Student: The surface this antibody Fv covers includes a charged stretch of strand, several loops, parts of the neighbouring helices and a hydrophobic patch. The target is an Actinomycetes protein of the polyketide cyclase/dehydrase and lipid transport family.

Target: MPLVVRTISLPVPAARAWDLIGDFAAVDRWMPGIDRLELRGGPPGTPEVERVVHSGGMEFVERLVAVDDAAMRMVYSMPDPPFPIAGHQATLAVTADPGGGCTVSWSARFEADDGVVEAVDEQMGTGAFQVGLDALAKWFDRAGRTS

Starting binder: VH: QVQLVQSGAEVKKPGSSVKVSCKASGGTFYFPILGWVRQAPGQGLEWVGSVITVFQTANYARKFQGRVTITADKSSNIAYMELTSLRFEDTAVYYCARHVSDDEVDEGVRQRDFKLVWGQGTTVTVSS VL: QSALTQPPSASGSPGQSVTISCTGTYNDIRDRNYVSWYQQHAGKVPKLMIFEDSFRPSGVPDRFSGSKSGNTASLTVSGLQAEDEADYYCSSTKGKTNTKVFGGGTKLTVL

In silico complex, binder last:
Amino acid sequence: MPLVVRTISLPVPAARAWDLIGDFAAVDRWMPGIDRLELRGGPPGTPEVERVVHSGGMEFVERLVAVDDAAMRMVYSMPDPPFPIAGHQATLAVTADPGGGCTVSWSARFEADDGVVEAVDEQMGTGAFQVGLDALAKWFDRAGRTS
Amino acid sequence: QVQLVQSGAEVKKPGSSVKVSCKASGGTFYFPILGWVRQAPGQGLEWVGSVITVFQTANYARKFQGRVTITADKSSNIAYMELTSLRFEDTAVYYCARHVSDDEVDEGVRQRDFKLVWGQGTTVTVSS
Amino acid sequence: QSALTQPPSASGSPGQSVTISCTGTYNDIRDRNYVSWYQQHAGKVPKLMIFEDSFRPSGVPDRFSGSKSGNTASLTVSGLQAEDEADYYCSSTKGKTNTKVFGGGTKLTVL
Repeated sequence: MPLVVRTISLPVPAARAWDLIGDFAAVDRWMPGIDRLELRGGPPGTPEVERVVHSGGMEFVERLVAVDDAAMRMVYSMPDPPFPIAGHQATLAVTADPGGGCTVSWSARFEADDGVVEAVDEQMGTGAFQVGLDALAKWFDRAGRTS
Repeated sequence: QVQLVQSGAEVKKPGSSVKVSCKASGGTFYFPILGWVRQAPGQGLEWVGSVITVFQTANYARKFQGRVTITADKSSNIAYMELTSLRFEDTAVYYCARHVSDDEVDEGVRQRDFKLVWGQGTTVTVSS
Repeated sequence: QSALTQPPSASGSPGQSVTISCTGTYNDIRDRNYVSWYQQHAGKVPKLMIFEDSFRPSGVPDRFSGSKSGNTASLTVSGLQAEDEADYYCSSTKGKTNTKVFGGGTKLTVL
């Protein structure tokens, strides 16, 4: 089963990063490229709530599978993705680093034909995950730079 | 900033085929979709089809099923629309168009800039 | 037929408001279908004025507004100006597949 992973190190405590990214319902607060976000199917931040992400003329429905604030980890899926993959499950997690910073990991597993996997890695890994993680680094670097 | 530049005008005979190109320049990300719209002289806009360029997944208007192929070449950043078995009523200006959603997250402030970028149009004339 | 129906023409005097309707079926307008509006001046490429029912792209004046009620979408142009004279098209887009259908267009005349 293919796996797409991107990571980044941030110069802030893990809890500071999680305070920003750990809200499933507020991904448009920090993730660039989202034109509009809507929620359906339950209270924000609870499993089975769905976020409908509008980006680039496309609609992506993402369903929260699990969130664990103590572990700083969330899992979500795309139950009906608008491209040729199946069984999609993504994880966004923050891990404290020994030196007082943290590492953010954004990953996804899915089923796809071999010829599709490279395109998914480019689009999802480079075009979405890395773009979002780079925006987080910029966010926290600017905050640190003013001190 | 995304710009779309289309190939030049074509004059074709009935029963032949035409292939119009659309080259994208500038940044794009997420899942870029490129659409094709045509407009016959004195008529309204008509959707021909679209392609998710990264996956080569195309959808076509029912009217064009079996006669149109929309493709994209990832390495050259050029998309194509090929229309076969040309008829007089296929005389039109053909446009490519693409949604662009660029924004910046800076100092905790999110800025959004959504727009639709059009190619300049390609006139296809079908005459005997 | 799932075509979107627009009036073929509309008119107003400078400073007035004009509303252009776009009527379809439940499967054309509702049920996760999103309406857009396009302005086209003669000889020009179309310009997106409204997307996703009621949102304006940057650079579009706030006197252009969109709404959707039942199976009808509407474009309202308030404070009508001479440069608003153009053809206006609605479209409906299925969000999952980005498949589209256009209305027949409305010629807006500024008197």

Tutor: The structures and binding effects here are all computed, so experiments might show something different. Numbering runs sequentially along each chain, without an antibody scheme. The starting binder is our first working design.

Student: Heavy-chain Asp106 forms a salt bridge with target Arg142, which heavy-chain Glu107 only grazes. Is Asp106→Phe + Glu107→Gln a good or bad idea?

Tutor: Neither, really. Predicted binding holds steady. Both new residues just brush target Trp139, and heavy-chain Tyr30 settles against target Gly127. The salt bridge seems dispensable.

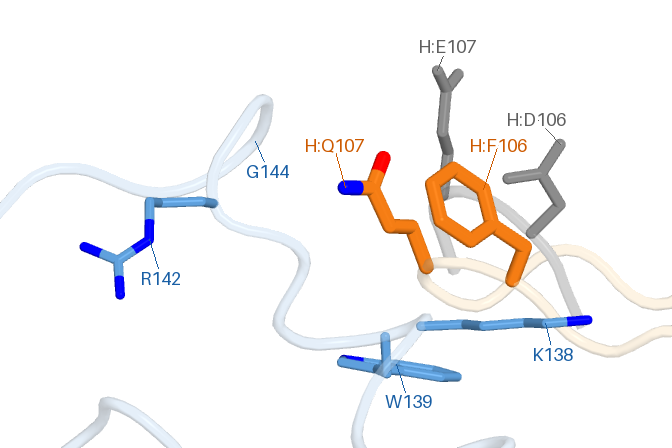
Heavy-chain Asp106→Phe + Glu107→Gln, with old side chains gray, new ones orange, and target Lys138, Trp139 and Arg142 blue. These views use one predicted model apiece and draw its polar contacts as dashes; a bond that most other predictions lack is treated as absent in the text.

Student: Light-chain Tyr34 rests on target His54 and hydrogen-bonds to Glu59, while light-chain Lys96 pairs with target Asp80. Does Tyr34→Lys + Lys96→Arg improve affinity?

Tutor: No, predicted affinity drops sharply, and no reliable bound structure emerges. Arginine keeps the positive charge, so losing tyrosine's ring and hydroxyl is the likelier cause, though neither mutation is isolated.

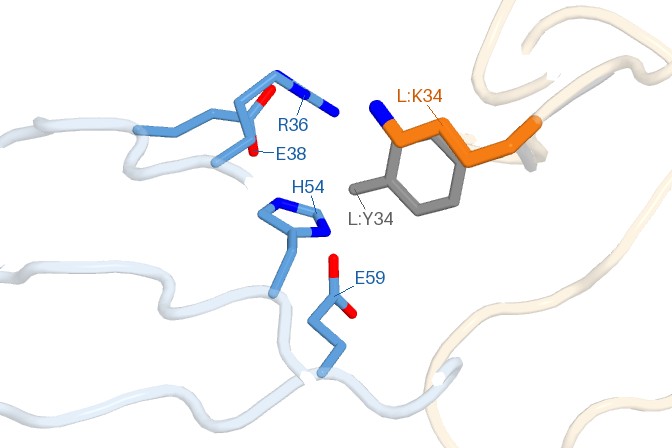
Light-chain Tyr34→Lys with target Arg36, Glu38, His54 and Glu59.

Student: Light-chain Glu52 touches target Arg36 and hydrogen-bonds to His54. How would a design carrying Glu52→Asp fare?

Tutor: Likely on par with the working design. The shorter acid loses target His54 but forms a salt bridge with Arg36, apparently an even trade.

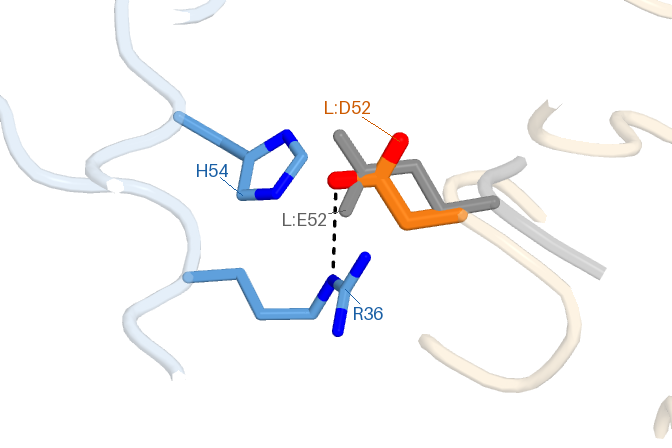
Light-chain Glu52→Asp with target Arg36 and His54.

Student: Heavy-chain Arg112 forms a salt bridge with target Asp28, and light-chain Arg32 forms one with target Glu59, close to Arg40. What does heavy-chain Arg112→Gly + light-chain Arg32→Lys do to affinity?

Tutor: It leaves predicted affinity alone. Both bridges go, along with some nearby heavy-chain loop contacts, and the lysine remains near target Arg40. Heavy-chain Tyr30 and Phe31 gain contacts along target Thr126 to Ala128, which may compensate.

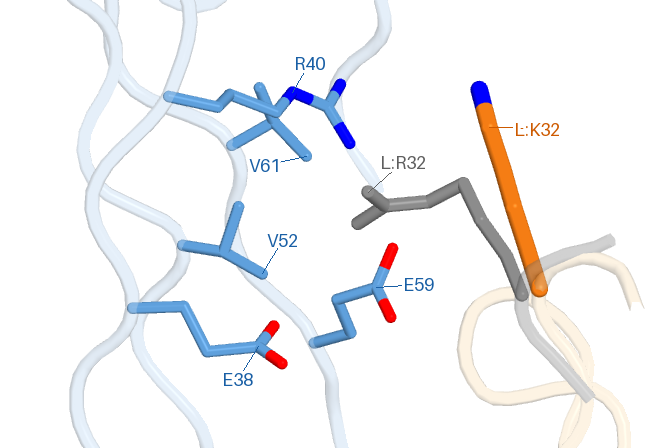
Light-chain Arg32→Lys with target Glu38, Arg40 and Glu59.

Student: Heavy-chain Ile33 lies against target Met58, and light-chain Phe55 against target Arg36. Is heavy-chain Ile33→Tyr + light-chain Phe55→Trp a good or bad idea?

Tutor: A bad one, as modelled binding falls steeply. The binder cannot be placed with confidence, so contacts offer no explanation. Both side chains grow, and either might crowd a snug site.

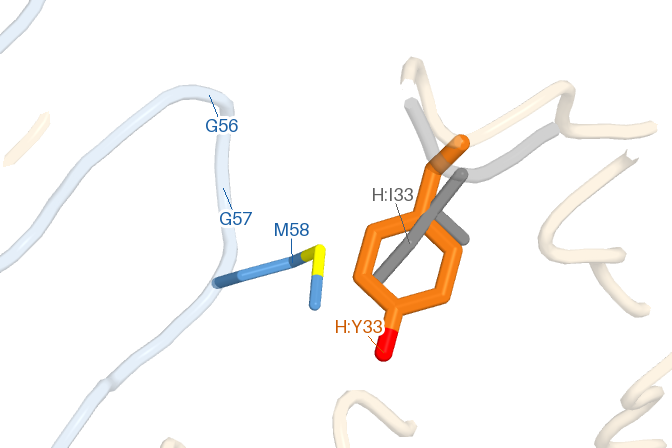
Heavy-chain Ile33→Tyr with target Gly56, Gly57 and Met58.

Student: Heavy-chain Glu104 and Arg112 pair with target Lys138 and Asp28, respectively. Can you tell me whether Glu104→Ser + Arg112→Tyr improves affinity?

Tutor: No, computed affinity is steady. The serine makes no lasting contact, and the tyrosine leans on target Asp35. The bridge to target Arg142 also disappears, while packing on its Trp30 and Gly127 appears. These charge pairs again look replaceable.

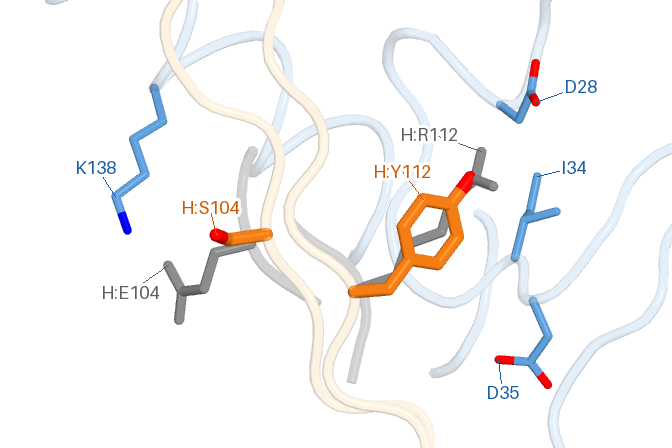
Heavy-chain Glu104→Ser + Arg112→Tyr with target Asp28, Asp35 and Lys138.

Student: Heavy-chain Asp103 touches target Pro32 and hydrogen-bonds to the Gly33 backbone, while light-chain Tyr34 holds target His54 and Glu59. How would heavy-chain Asp103→His + light-chain Tyr34→Thr fare?

Tutor: Likely worse than the working design, with no dependable structure to inspect. Threonine may be too short to replace the tyrosine's contacts. Both designs lacking that tyrosine suffer, although the histidine could contribute here.

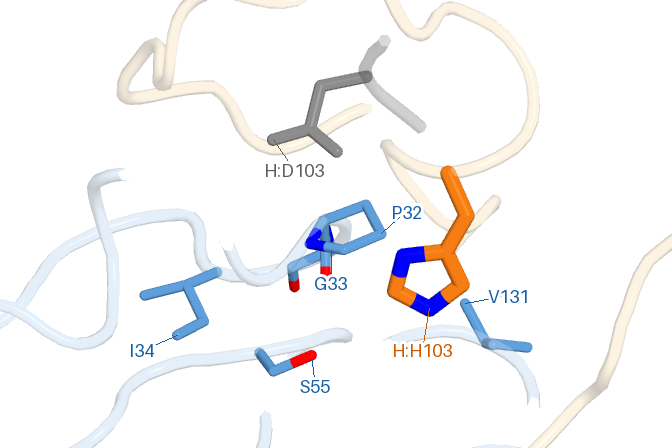
Heavy-chain Asp103→His, overlaid on the earlier design's pose, with target Pro32, Gly33 and Ile34.

Student: Light-chain Gly95 makes a backbone-to-backbone hydrogen bond with target Glu59, and heavy-chain Asp103 still meets target Pro32 and Gly33. What does heavy-chain Asp103→Ile + light-chain Gly95→Arg do to affinity?

Tutor: It is expected to change little. The isoleucine covers target Pro32 and Gly33 without the hydrogen bond. The arginine bridges to target Glu38 and Glu59 but sits near positive Arg40, and light-chain Arg32 loses its own bridge. Gains and losses plausibly cancel.

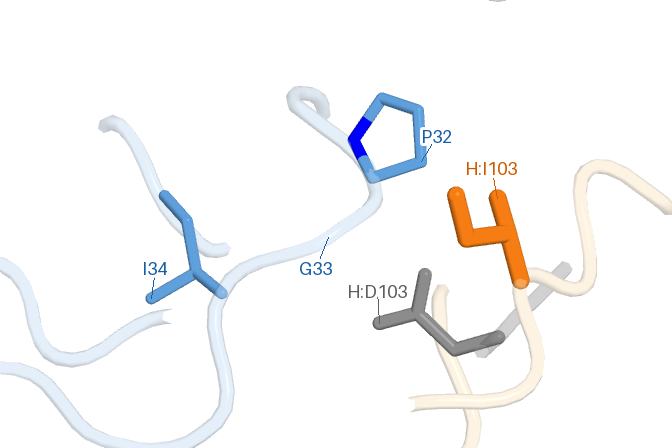
Heavy-chain Asp103→Ile with target Pro32, Gly33 and Ile34.

Student: Heavy-chain Ile52 contacts target Met58, and heavy-chain His99 lies over target Gly56 and Gly57. Ile52→Leu + His99→Lys: good idea or bad?

Tutor: Bad, since predicted binding drops. The bound arrangement is uncertain, so I can only suggest that a charged lysine suits the glycine loop poorly, or that leucine's different branching fits the methionine less well.

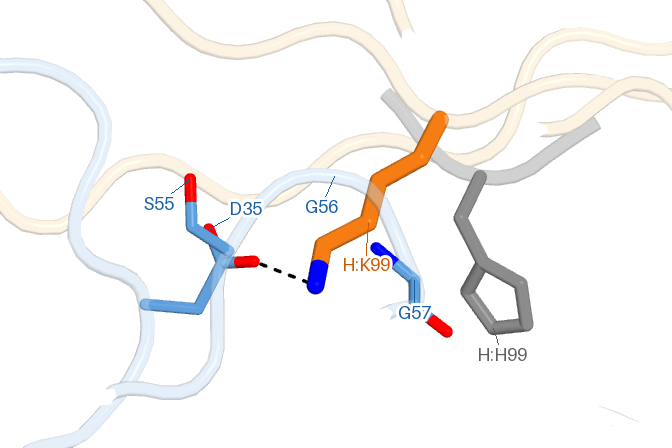
Heavy-chain His99→Lys with target Asp35, Gly56 and Gly57.

Student: Heavy-chain Arg110 hydrogen-bonds to the target backbone at Asp28, Met31 and Ile34, near where heavy-chain Asp103 meets target Pro32 and Gly33. Does Asp103→Asn + Arg110→Trp improve affinity?

Tutor: No, modelled affinity stays level. The asparagine keeps the aspartate's contacts, and the tryptophan rests on target Pro32 and Ala135. That packing may offset the lost hydrogen bonds and a lost bridge to target Arg142.

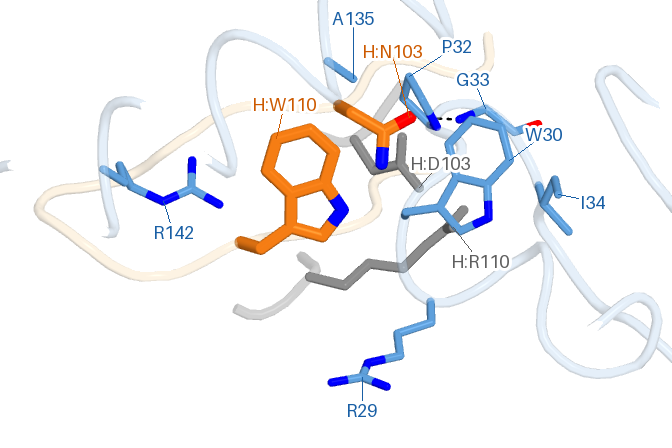
Heavy-chain Asp103→Asn + Arg110→Trp with target Pro32, Gly33 and Ala135.

Student: Heavy-chain Phe31 nestles against target Phe60 and Gln123, and light-chain Arg32 pairs with target Glu59 near Arg40. Were the binder to carry heavy-chain Phe31→Lys + light-chain Arg32→Asp, how would it fare?

Tutor: Likely worse, and its placement is too uncertain to give contacts. The lysine may bring charge into a hydrophobic patch, and the aspartate may repel target Glu59.

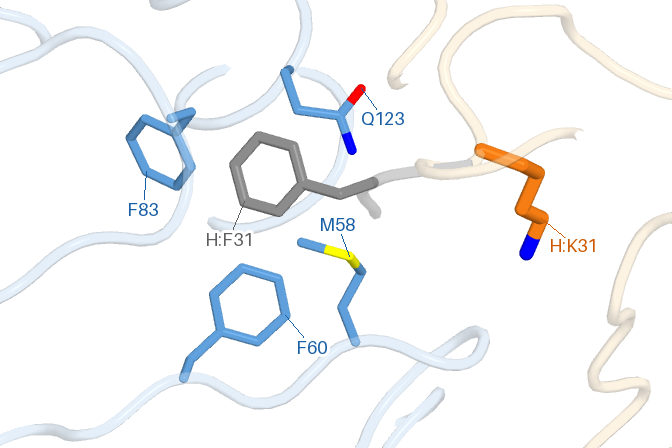
Heavy-chain Phe31→Lys, overlaid on the earlier design's pose, with target Met58, Phe60, Phe83 and Gln123.

Student: Heavy-chain Tyr30 only skims target Gln123 and Gly127, while heavy-chain Phe31 meets target Phe60 and Gln123. What does Tyr30→Phe + Phe31→Met do to affinity?

Tutor: It raises predicted affinity, and this replaces the starting binder as the working design. The new phenylalanine presses on target Gln123, while the methionine has no stable contact. The nonpolar pair may fit better, but these contacts hardly explain the gain.

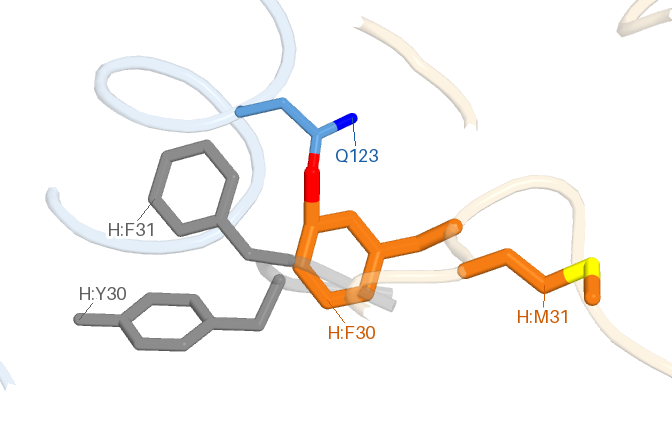
Heavy-chain Tyr30→Phe + Phe31→Met with target Gln123, the old binder overlaid on the new pose.

Student: Heavy-chain Asp103 now just hydrogen-bonds to the target's Gly33 backbone, and heavy-chain Phe114 touches target Asp35. Is Asp103→Asn + Phe114→Asp a good or bad idea?

Tutor: A good one. Computed affinity rises, and both mutations join the working design. The asparagine hydrogen-bonds to target Asp35 and the backbone of Gly33 and Ile34. Heavy-chain Arg110 trades two backbone bonds for a salt bridge with target Asp28, and light-chain Asn98 bonds to target Gly57. This network may outweigh having the new aspartate near the target's negative Asp35. The same asparagine gives no gain in the earlier design, so it cannot take sole credit.

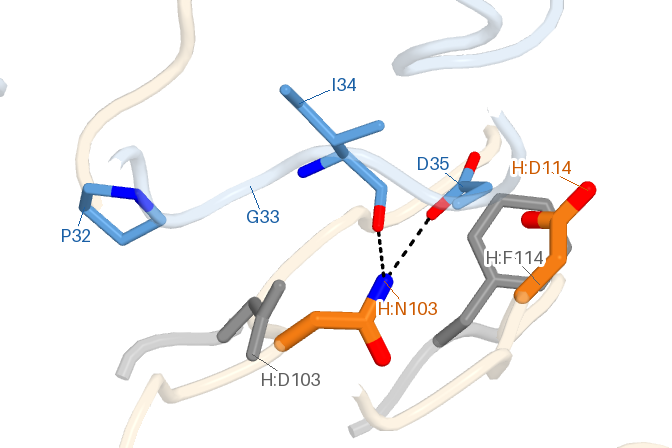
Heavy-chain Asp103→Asn + Phe114→Asp with target Gly33, Ile34 and Asp35.

Student: Heavy-chain Val105 touches target Trp30, and its backbone hydrogen-bonds to target Arg142. Does Val105→Pro improve affinity?

Tutor: Yes, predicted affinity improves, and the mutation is kept. The proline fits against target Arg29, Trp30, Met31 and Pro32. Heavy-chain Asp113 gains a backbone bond with target Asp35, while heavy-chain Asp106 loses its bridge to target Arg142. The ring probably adds packing and stiffens the binder's loop.

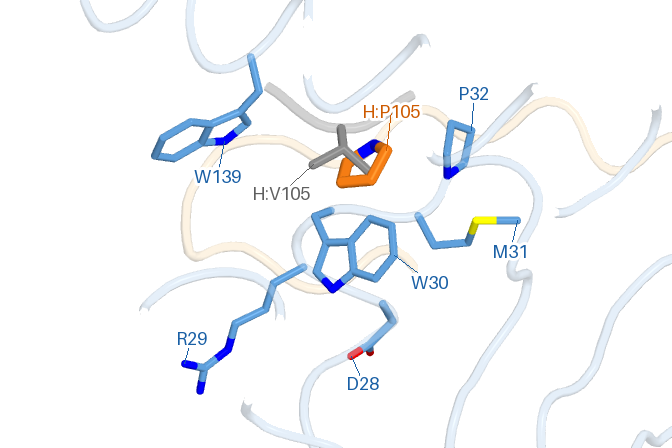
Heavy-chain Val105→Pro with target Arg29, Trp30, Met31 and Pro32.

Student: Which design is best overall?

Tutor: The one carrying heavy-chain Tyr30→Phe + Phe31→Met + Asp103→Asn + Val105→Pro + Phe114→Asp. It is predicted to be far better than the start, with moderate confidence in its interface.

Final binder: VH: QVQLVQSGAEVKKPGSSVKVSCKASGGTFFMPILGWVRQAPGQGLEWVGSVITVFQTANYARKFQGRVTITADKSSNIAYMELTSLRFEDTAVYYCARHVSDNEPDEGVRQRDDKLVWGQGTTVTVSS VL: QSALTQPPSASGSPGQSVTISCTGTYNDIRDRNYVSWYQQHAGKVPKLMIFEDSFRPSGVPDRFSGSKSGNTASLTVSGLQAEDEADYYCSSTKGKTNTKVFGGGTKLTVL

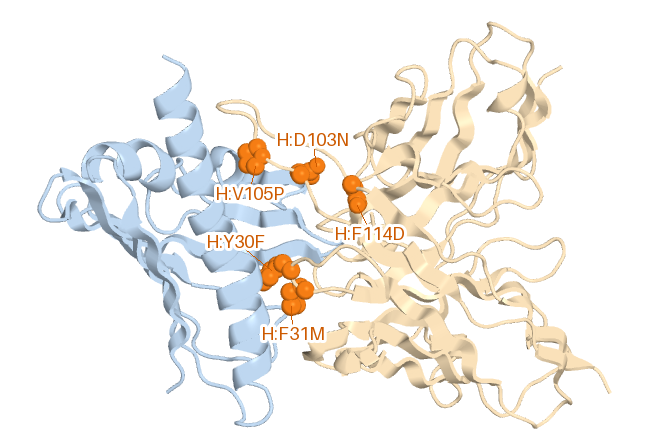
The whole final complex, with the target pale blue, the binder pale orange and side chains that differ from the start as orange spheres.

Student: So what does this target want from a binder?

Tutor: The predictions favor nonpolar side chains over its hydrophobic patch. In the final model, heavy-chain Phe30 and Met31 both reach target Phe60, heavy-chain Ile33 and Ile52 meet target Met58, and heavy-chain Phe55 covers target Phe83 and Val120. Along target Arg29 to Asp35, they favor close packing and hydrogen bonds, supplied by heavy-chain Pro105 and by heavy-chain Asn103, which arrives together with Asp114. They also seem to favor keeping light-chain Tyr34 against target His54 and Glu59.

The salt bridges to target Lys138 and Arg142 appear expendable. The mutations to be wary of, each seen only in a pair, are lysine at heavy-chain 31 or 99, leucine at heavy-chain 52, an acid at light-chain 32, and bulkier rings at heavy-chain 33 or light-chain 55.